Mutating a nanobody against an archaeal H protein

The target was a probable glycine cleavage system H protein from unclassified Candidatus Bathyarchaeota: MGKIEEFDLPEELYYFEEGRSWAKIESDGRVRVGLSDIAVKMASDIIFIRLKPKNATVVQGKGFGTMESSKWVGPLKSPVAGTIVESNDSLTKNPANIVKDPYGEGWAVVIQPTNLEEDLKNLLHNTEQLTTWAKKERENLQNK

The starting nanobody, numbered sequentially along its chain, was: EVQLVESGGGLVQAGGSLRLSCVASGITIDEDFLAWYRQPPGNERDWVATIGPLKTLYADSVKGRFTVSRDNAKNTLYLQMNSLEPEDTATYYCWDFLEMIWGQGTLVTVSS

In silico complex, binder last:
């Protein structure tokens, strides 16, 4: 149900293409954020994750953390603007949870959003958008 | 307000050395991933080096000649450049991965 072009992309989530991150709007209006299966497959291995702490402010497309693999380092780009209300401290100790369970225990931060309606316009959500994105990223992975 | 300010650029003869500084304000850099990039005249920015909490990575073109370090007490990133060659001529920028910001750059000119 969530498999698209060999990637696991649950269709109920929003995705930020530039950051390869996912956003889940929770019933209380907060937004749970993590790295998508595409990000996991592009990174291959994840050695180190550092997350911004509780009360830090983020903007759509700016970093909520950093990730290091064996060959490169990059920012973890936020799908939405807001204030971080929780950070998953377990990822610093066990980044493998992102690989094992990217949409569950691999969650990274929870954000109290400040510009959600506008931010959602820049996110991918429906099957057609996800399929187009997945095909593009499959090509990127082949050229890795 | 987060800012990165590079300094230490100038004119140097081939074979010489320079030390560049990147002073950060508005953030503490002691556990950040930071990088040096350079932009040769008329060209795009090229990656030079990245420093993280545990290790440092270098572009092949600068390995053995350039060294990145940081001084947490001064909140400053350094690039020690030795055995400079004319192809090292560029504007050098520092970059913070977490905040995704650039400094304004410092020009290095290496004359033959």
């Amino acid at each position: 149900m969530g498999k698209i072009e060999e990637f696991d992309l649950p269709e109920e989530l929003y995705y930020f293409e530039e950051g390869r991150s996912w956003a889940k709007i929770e019933s209380d209006g907060r937004v749970r954020v993590g790295l998508s299966d595409i990000a996991v497959k592009m990174a291959s291995d994840i050695i180190f994750i550092r997350l911004k702490p509780k009360n830090a402010t983020v903007v759509q497309g700016k970093g909520f953390g950093t990730m290091e693999s064996s060959k490169w380092v990059g920012p973890l780009k936020s799908p939405v603007a807001g204030t971080i209300v929780e950070s998953n401290d377990s990822l610093t100790k066990n980044p493998a949870n992102i690989v094992k369970d990217p949409y569950g225990e691999g969650w990274a931060v929870v954000i109290q959003p400040t510009n959600l309606e506008e931010d959602l316009k820049n996110l991918l959500h429906n099957t057609e958008q996800l399929t187009t994105w997945a095909k593009k990223e499959r090509e990127n992975l082949q050229n890795k | 307000e987060v800012q990165l300010v590079e300094s230490g650029g100038g004119l140097v003869q081939a074979g010489g050395s320079l030390r560049l500084s990147c002073v950060a304000s508005g953030i503490t850099i002691d556990e950040d991933f930071l990088a040096w990039y350079r932009q040769p005249p008329g060209n795009e920015r090229d990656w030079v080096a990245t420093i993280g909490p545990l290790k440092t990575l270098y572009a092949d073109s600068v390995k053995g000649r350039f060294t990145v370090s940081r001084d947490n007490a001064k909140n400053t990133l350094y690039l020690q450049m030795n055995s400079l060659e004319p192809e090292d001529t560029a504007t050098y920028y520092c970059w913070d991965f977490l905040e995704m910001i650039w400094g304004q750059g410092t020009l290095v000119t290496v004359s033959s």

All structures and effects on binding described here were computed, not measured.

The first round mutated the binder's phenylalanine 33 to leucine, lysine 55 to arginine, phenylalanine 97 to leucine and leucine 98 to valine. In CDR1, Phe33 had rested on the target's Phe48, Thr66, Glu68 and Val73, and in CDR2, Lys55 had paired with Glu68. In CDR3, Phe97 had covered the target's Val73 and Gly74, and Leu98 its Lys52, Gly65 and Thr66. When these mutations went in, predicted affinity fell. Arg55 gained hydrogen bonds, but Leu33 left Phe48 and Val98 left Lys52, so the smaller side chains may have covered the site less well.

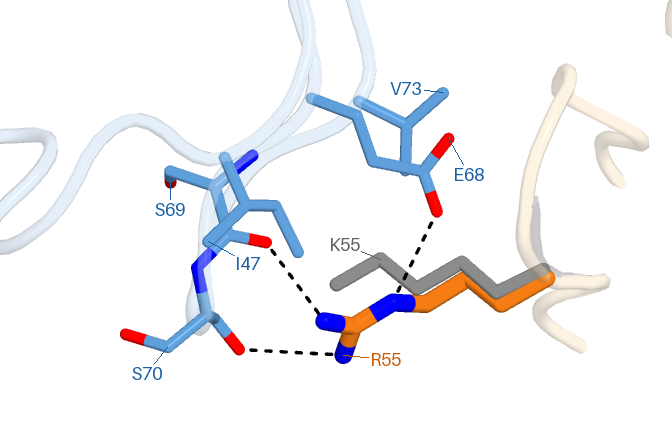
Lysine 55 to arginine near the target's Glu68, Ser69 and Ser70, with the old binder laid onto the new pose, the old side chain gray, the new one orange and target residues blue. In every panel, a dashed line is a polar contact in that particular model; the discussion ignores those that don't recur across predictions.

Round two returned to the start and changed lysine 55 to arginine and leucine 98 to tryptophan, the residues that had met the target's Glu68 and Lys52, respectively. With these adopted, the target was predicted to be held more tightly. Arg55 kept the salt bridge and hydrogen-bonded to the backbone of Ser69 and Ser70. Trp98 spread across the target's Arg50, Leu51, Lys52 and Gly65, and its backbone bonded to Lys52. A broad ring plausibly suited the long aliphatic stems of arginine and lysine. Both mutations entered the baseline, the best design so far.

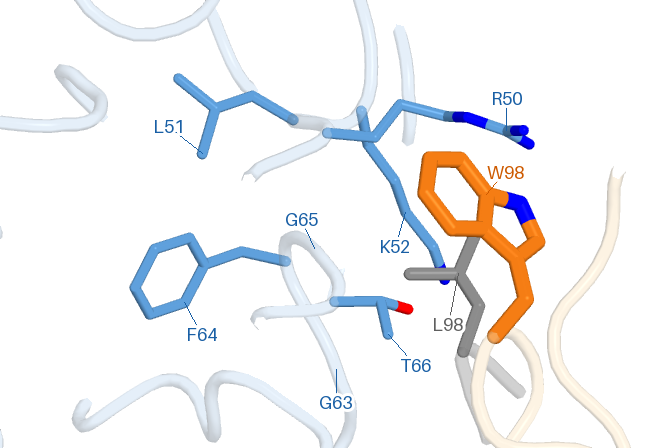
Leucine 98 to tryptophan beside the target's Arg50, Leu51, Lys52 and Gly65.

Round three changed glutamate 31 to tyrosine, phenylalanine 97 to methionine and methionine 100 to glutamine. Glu31 had made a backbone hydrogen bond to the target's Arg50, Phe97 had lain over Thr66 and Val73 through Pro75, and Met100 had touched Lys62, Pro75 and Lys77. Modelled with the target, the variant seemed a far weaker binder. Gln100 lost Lys77 and traded a hydrogen bond to Lys62 for one to Gly63, while the other two kept their partners. These modest shifts did not explain the drop.

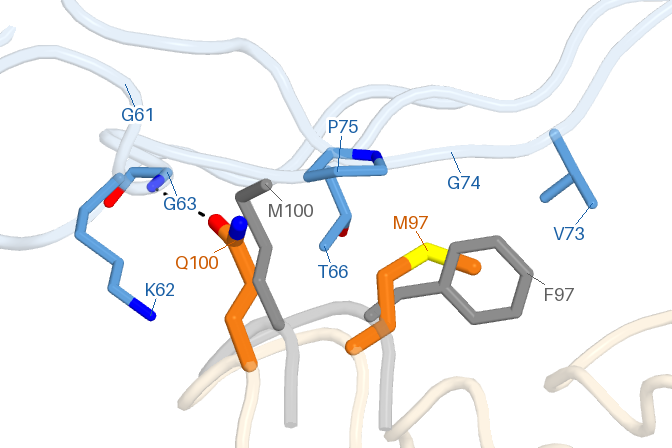
Methionine 100 to glutamine and phenylalanine 97 to methionine near the target's Lys62, Val73 and Pro75.

Round four changed arginine 55 to serine and tryptophan 98 to glutamate, at the binder's contacts with the target's Glu68 to Ser70 and Arg50 to Lys52. With this pair in place, computed affinity fell. Ser55 made only a hydrogen bond to Glu68. Glu98 lost Arg50 and Leu51 and formed no salt bridge, suggesting that opposite charge could not replace the ring's coverage.

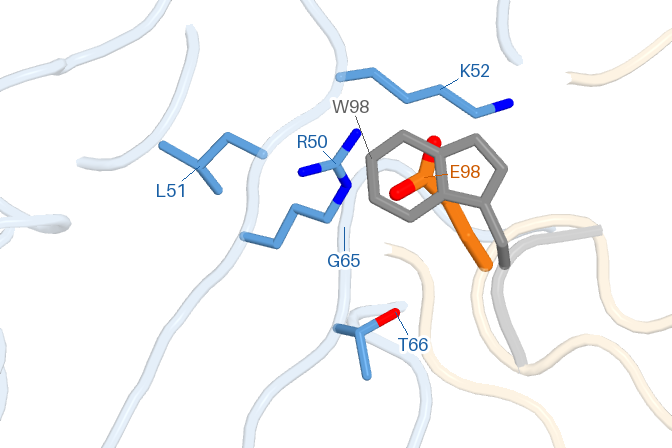
Tryptophan 98 to glutamate beside the target's Arg50, Leu51 and Lys52.

Round five changed phenylalanine 33 to tyrosine, leucine 54 to arginine, threonine 56 to isoleucine and phenylalanine 97 to alanine. The phenylalanines had shared the target's Thr66 and Val73, while Leu54 and Thr56 had no steady partners. Once these were adopted, the predicted grip tightened. Tyr33 hydrogen-bonded to the target's Glu68, and Arg54 formed a salt bridge with it while leaning on Phe48. Ile56 made no lasting contact and Ala97 only grazed the surface, so the new bonds probably helped most. All four joined the baseline.

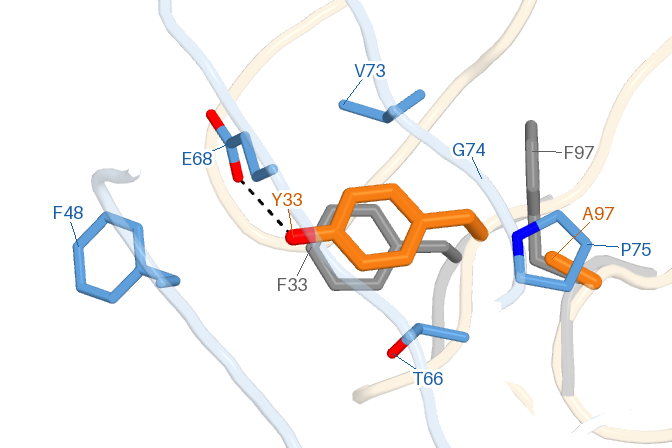
Phenylalanine 33 to tyrosine and phenylalanine 97 to alanine near the target's Thr66, Glu68 and Pro75.

Round six changed tyrosine 33 to histidine, threonine 50 to arginine and alanine 97 to serine. Tyr33 had bonded to the target's Glu68, Thr50 had touched Val73, and Ala97 had brushed Pro75. The modelled variant appeared to bind more weakly. His33 bonded to Thr66 and Glu68, and the binder's new Arg50 reached Trp72, but Arg54 and Arg55 both lost their salt bridges to Glu68. Local gains may have come at the neighbours' expense.

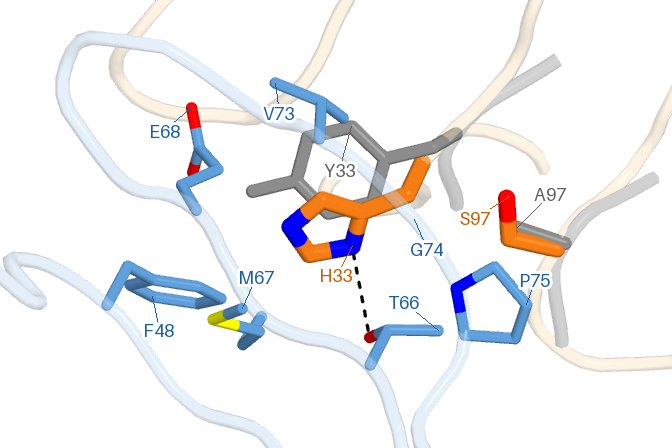
Tyrosine 33 to histidine and alanine 97 to serine near the target's Thr66, Glu68 and Pro75.

Round seven changed tyrosine 33 to alanine, arginine 55 to valine and methionine 100 to glutamate. Tyr33 and Arg55 had both engaged the target's Glu68, and Met100 had lain against Lys62, Pro75 and Lys77. When these went into the binder, predicted affinity rose. Ala33 hardly touched the target, Val55 sat against Glu68 and Val73 with a backbone bond to Glu68, and Glu100 touched Lys62 and bonded to the backbone of Gly63. Salt bridges to Glu68 and Lys52 disappeared, but the binder's Asp32 paired with the target's Arg50, Pro53 met Phe48, and Arg54 reached Ile47. Less bulk perhaps let the loops settle closer. This became the baseline.

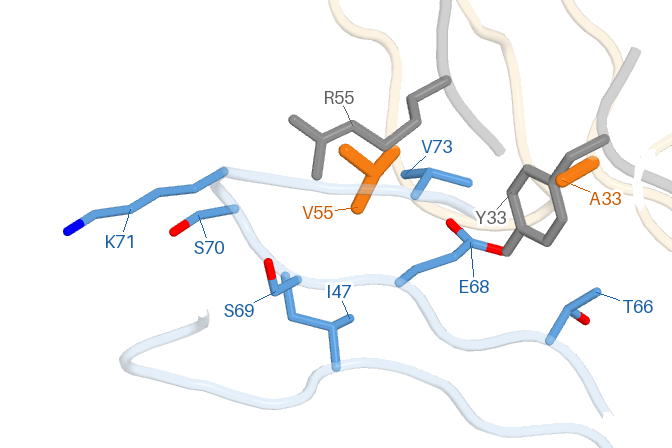
Arginine 55 to valine and tyrosine 33 to alanine near the target's Glu68 and Val73.

Round eight changed valine 55 to leucine and alanine 97 to serine. Val55 had touched the target's Glu68 and Val73, and Ala97 had skimmed Thr66, Gly74 and Pro75. With both adopted, the target was expected to be held more weakly. Ser97 still made little contact. Leu55 exchanged Val73 for Ile47 and Ser70, and the binder's Leu57 lost Lys71, hinting that the longer side chain displaced the loop.

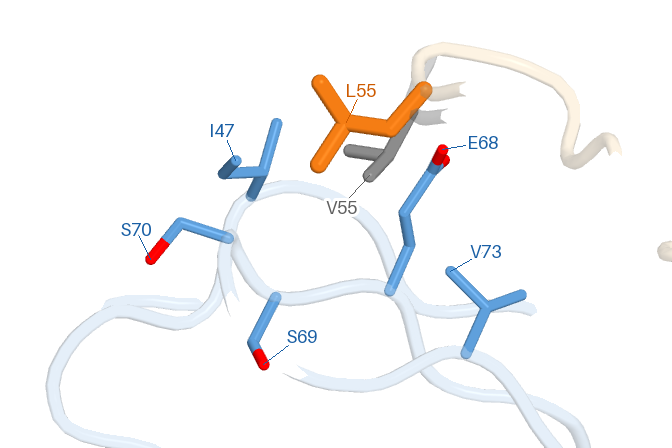
Valine 55 to leucine among the target's Ile47, Glu68, Ser70 and Val73.

Round nine changed glutamate 31 to threonine, threonine 50 to tyrosine, glycine 52 to leucine and glutamate 100 to glycine. The old residues had met the target's Arg50, Val73, Glu68 (only lightly) and Lys62, respectively. In the model, this seemed a far weaker binder. It had no reliable placement on the target, so crowding at binder positions 50 and 52 was only a possible cause.

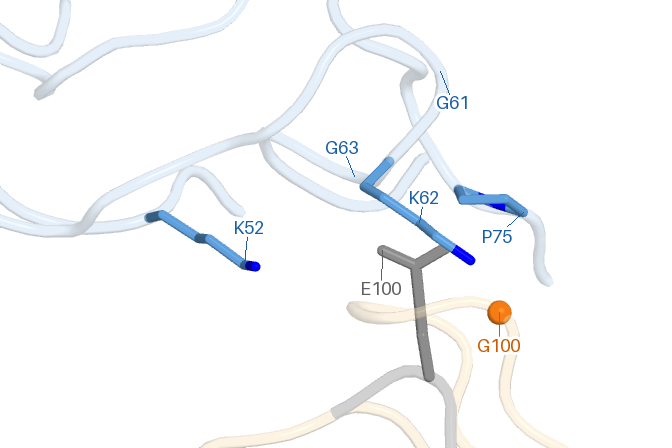
Glutamate 100 to glycine near the target's Lys62 and Gly63.

Round ten changed glutamate 31 to leucine, leucine 57 to isoleucine and tryptophan 98 to proline. Glu31 and Trp98 had shared the target's Arg50, and Leu57 had covered Lys71, Trp72 and Val73. With these installed, predicted affinity fell steeply, and the binding orientation was uncertain. Proline lacks both the broad aromatic face and a backbone hydrogen-bond donor, which may have contributed.

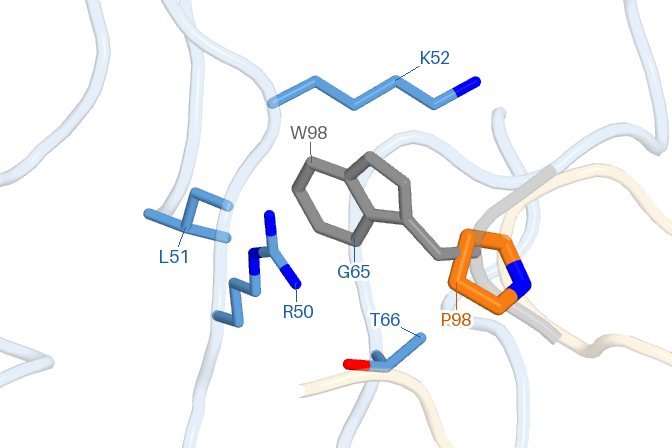
Tryptophan 98 to proline near the target's Arg50, Leu51 and Lys52.

Round eleven changed glutamate 31 to lysine, leucine 57 to methionine, tryptophan 95 to glutamine and tryptophan 98 to arginine. Trp95 had rested on the target's Pro75, and the others on the stretches around Arg50 and Trp72. On adopting these, the computed hold became much weaker. No trustworthy complex emerged, though new positive charges might have been repelled by the target's Arg50 and Lys52.

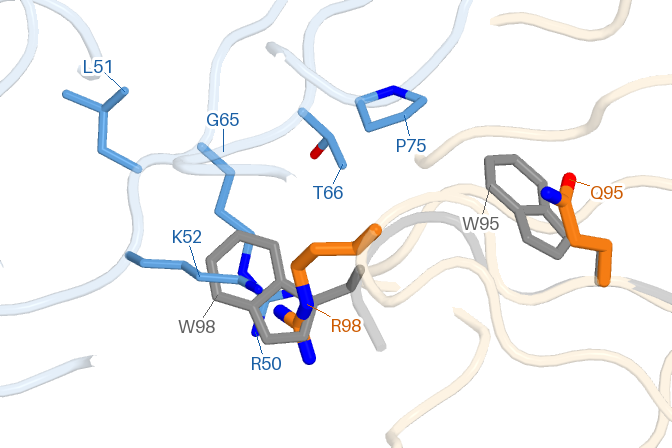
Tryptophan 98 to arginine and tryptophan 95 to glutamine near the target's Arg50, Lys52 and Pro75, with the variant laid onto the earlier design's pose.

Round twelve changed arginine 54 to alanine, valine 55 to tyrosine and leucine 57 to serine. Between them, these CDR2 residues had covered the target's Ile47, Phe48, Glu68 and Lys71 through Val73. The modelled variant looked far weaker. Both backbone bonds to Glu68 survived, but Ala54 lost Ile47 and Phe48, Tyr55 moved to Ser70, and Ser57 had no steady partner. The bonds apparently could not compensate for lost nonpolar packing.

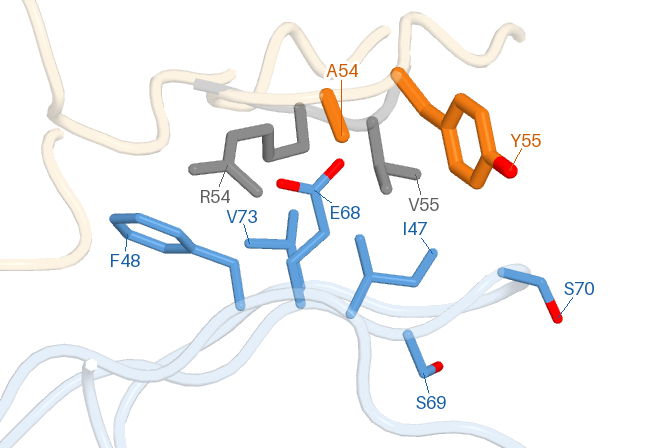
Valine 55 to tyrosine and arginine 54 to alanine near the target's Ile47, Phe48, Glu68 and Ser70.

Round thirteen changed glutamate 31 to asparagine, threonine 50 to tyrosine, glycine 52 to phenylalanine and alanine 97 to valine. Glu31 had touched the target's Arg50 and Thr50 its Val73, while Gly52 and Ala97 had only skimmed the surface. When these went in, predicted affinity dropped sharply. Yet Phe52 gained Thr66, Glu68, Val73 and Gly74, and the others still touched the target. The contacts offered no clear explanation, although the added bulk may have strained the loop.

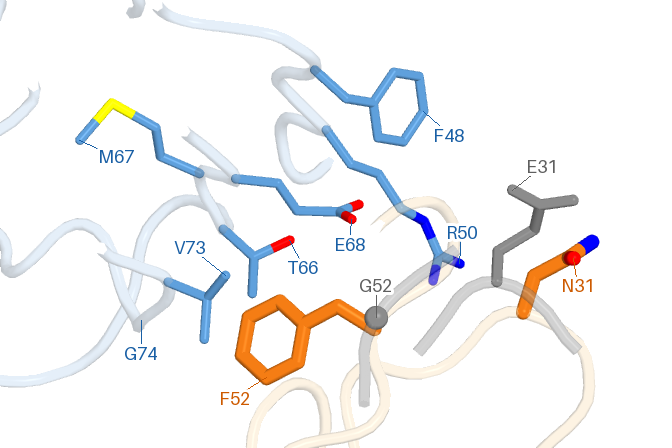
Glycine 52 to phenylalanine and glutamate 31 to asparagine near the target's Arg50, Thr66, Glu68 and Val73.

Round fourteen changed glutamate 31 to valine, glycine 52 to histidine, proline 53 to alanine and valine 55 to isoleucine. Glu31 had met the target's Arg50, Pro53 its Phe48, and Gly52 and Val55 its Glu68. With these adopted, the target was predicted to be held far more loosely. His52 reached Phe48 and bonded to Glu68, but Ala53 and Arg54 lost Phe48, and the backbone bonds from positions 54 and 55 vanished. CDR2 had probably been pushed out of position.

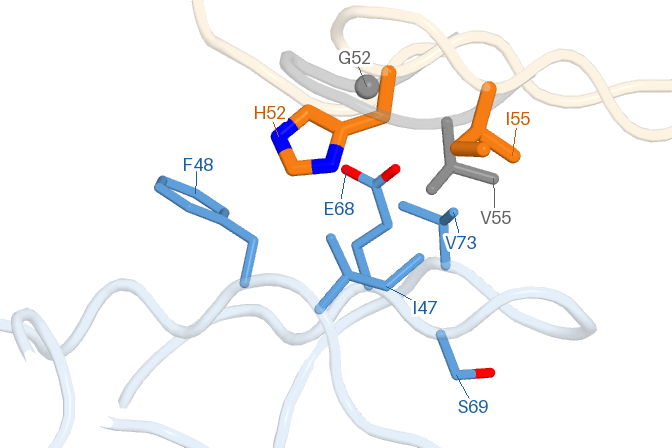
Valine 55 to isoleucine and glycine 52 to histidine near the target's Phe48, Glu68 and Val73.

Round fifteen changed alanine 33 to serine, proline 53 to aspartate and tryptophan 95 to glutamate. Ala33 had brushed the target's Val73, Pro53 had rested on Phe48, and Trp95 on Pro75. Modelled in complex, the variant seemed a weaker binder. Ser33 touched only lightly, Asp53 kept Phe48, Glu95 made no steady contact, and Trp98 lost its backbone bond to Lys52. Losing the ring on Pro75, or placing an acid near Glu68, could have been responsible.

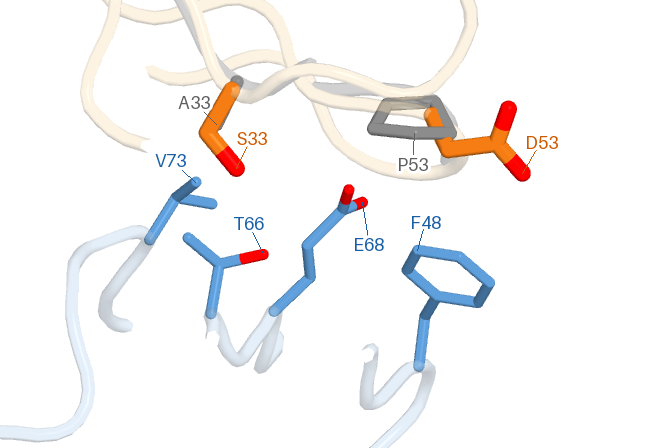
Proline 53 to aspartate and alanine 33 to serine near the target's Phe48, Thr66 and Glu68.

The best design was therefore that of round seven, carrying Ala33, Arg54, Val55, Ile56, Ala97, Trp98 and Glu100. It had a confidently modelled interface and was predicted to bind far better than the start: EVQLVESGGGLVQAGGSLRLSCVASGITIDEDALAWYRQPPGNERDWVATIGPRVILYADSVKGRFTVSRDNAKNTLYLQMNSLEPEDTATYYCWDAWEEIWGQGTLVTVSS

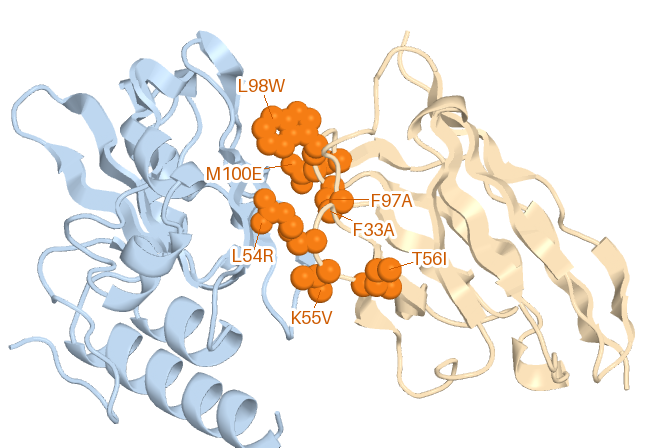
The final complex, with the target pale blue, the binder pale orange and side chains that differ from the start as orange spheres.

Because mutations always came in groups, each position's role remained an inference. The predictions favored a broad aromatic at binder position 98 across the target's Arg50 to Lys52, with Glu31 and Asp32 beside Arg50. In CDR2, they favored Pro53 and the long Arg54 on the target's Phe48, compact Val55 and Thr50 on Val73, Leu57 over Lys71 to Val73, and backbone bonds to Glu68. Trp95 on the target's Pro75 and Glu100 by Lys62 completed the interface, while alanine sufficed at positions 33 and 97. The predictions disfavored designs that put bulk at binder positions 50 or 52, replaced Glu31, Leu57 or either interface tryptophan, or gained a local contact while dislodging neighbouring ones.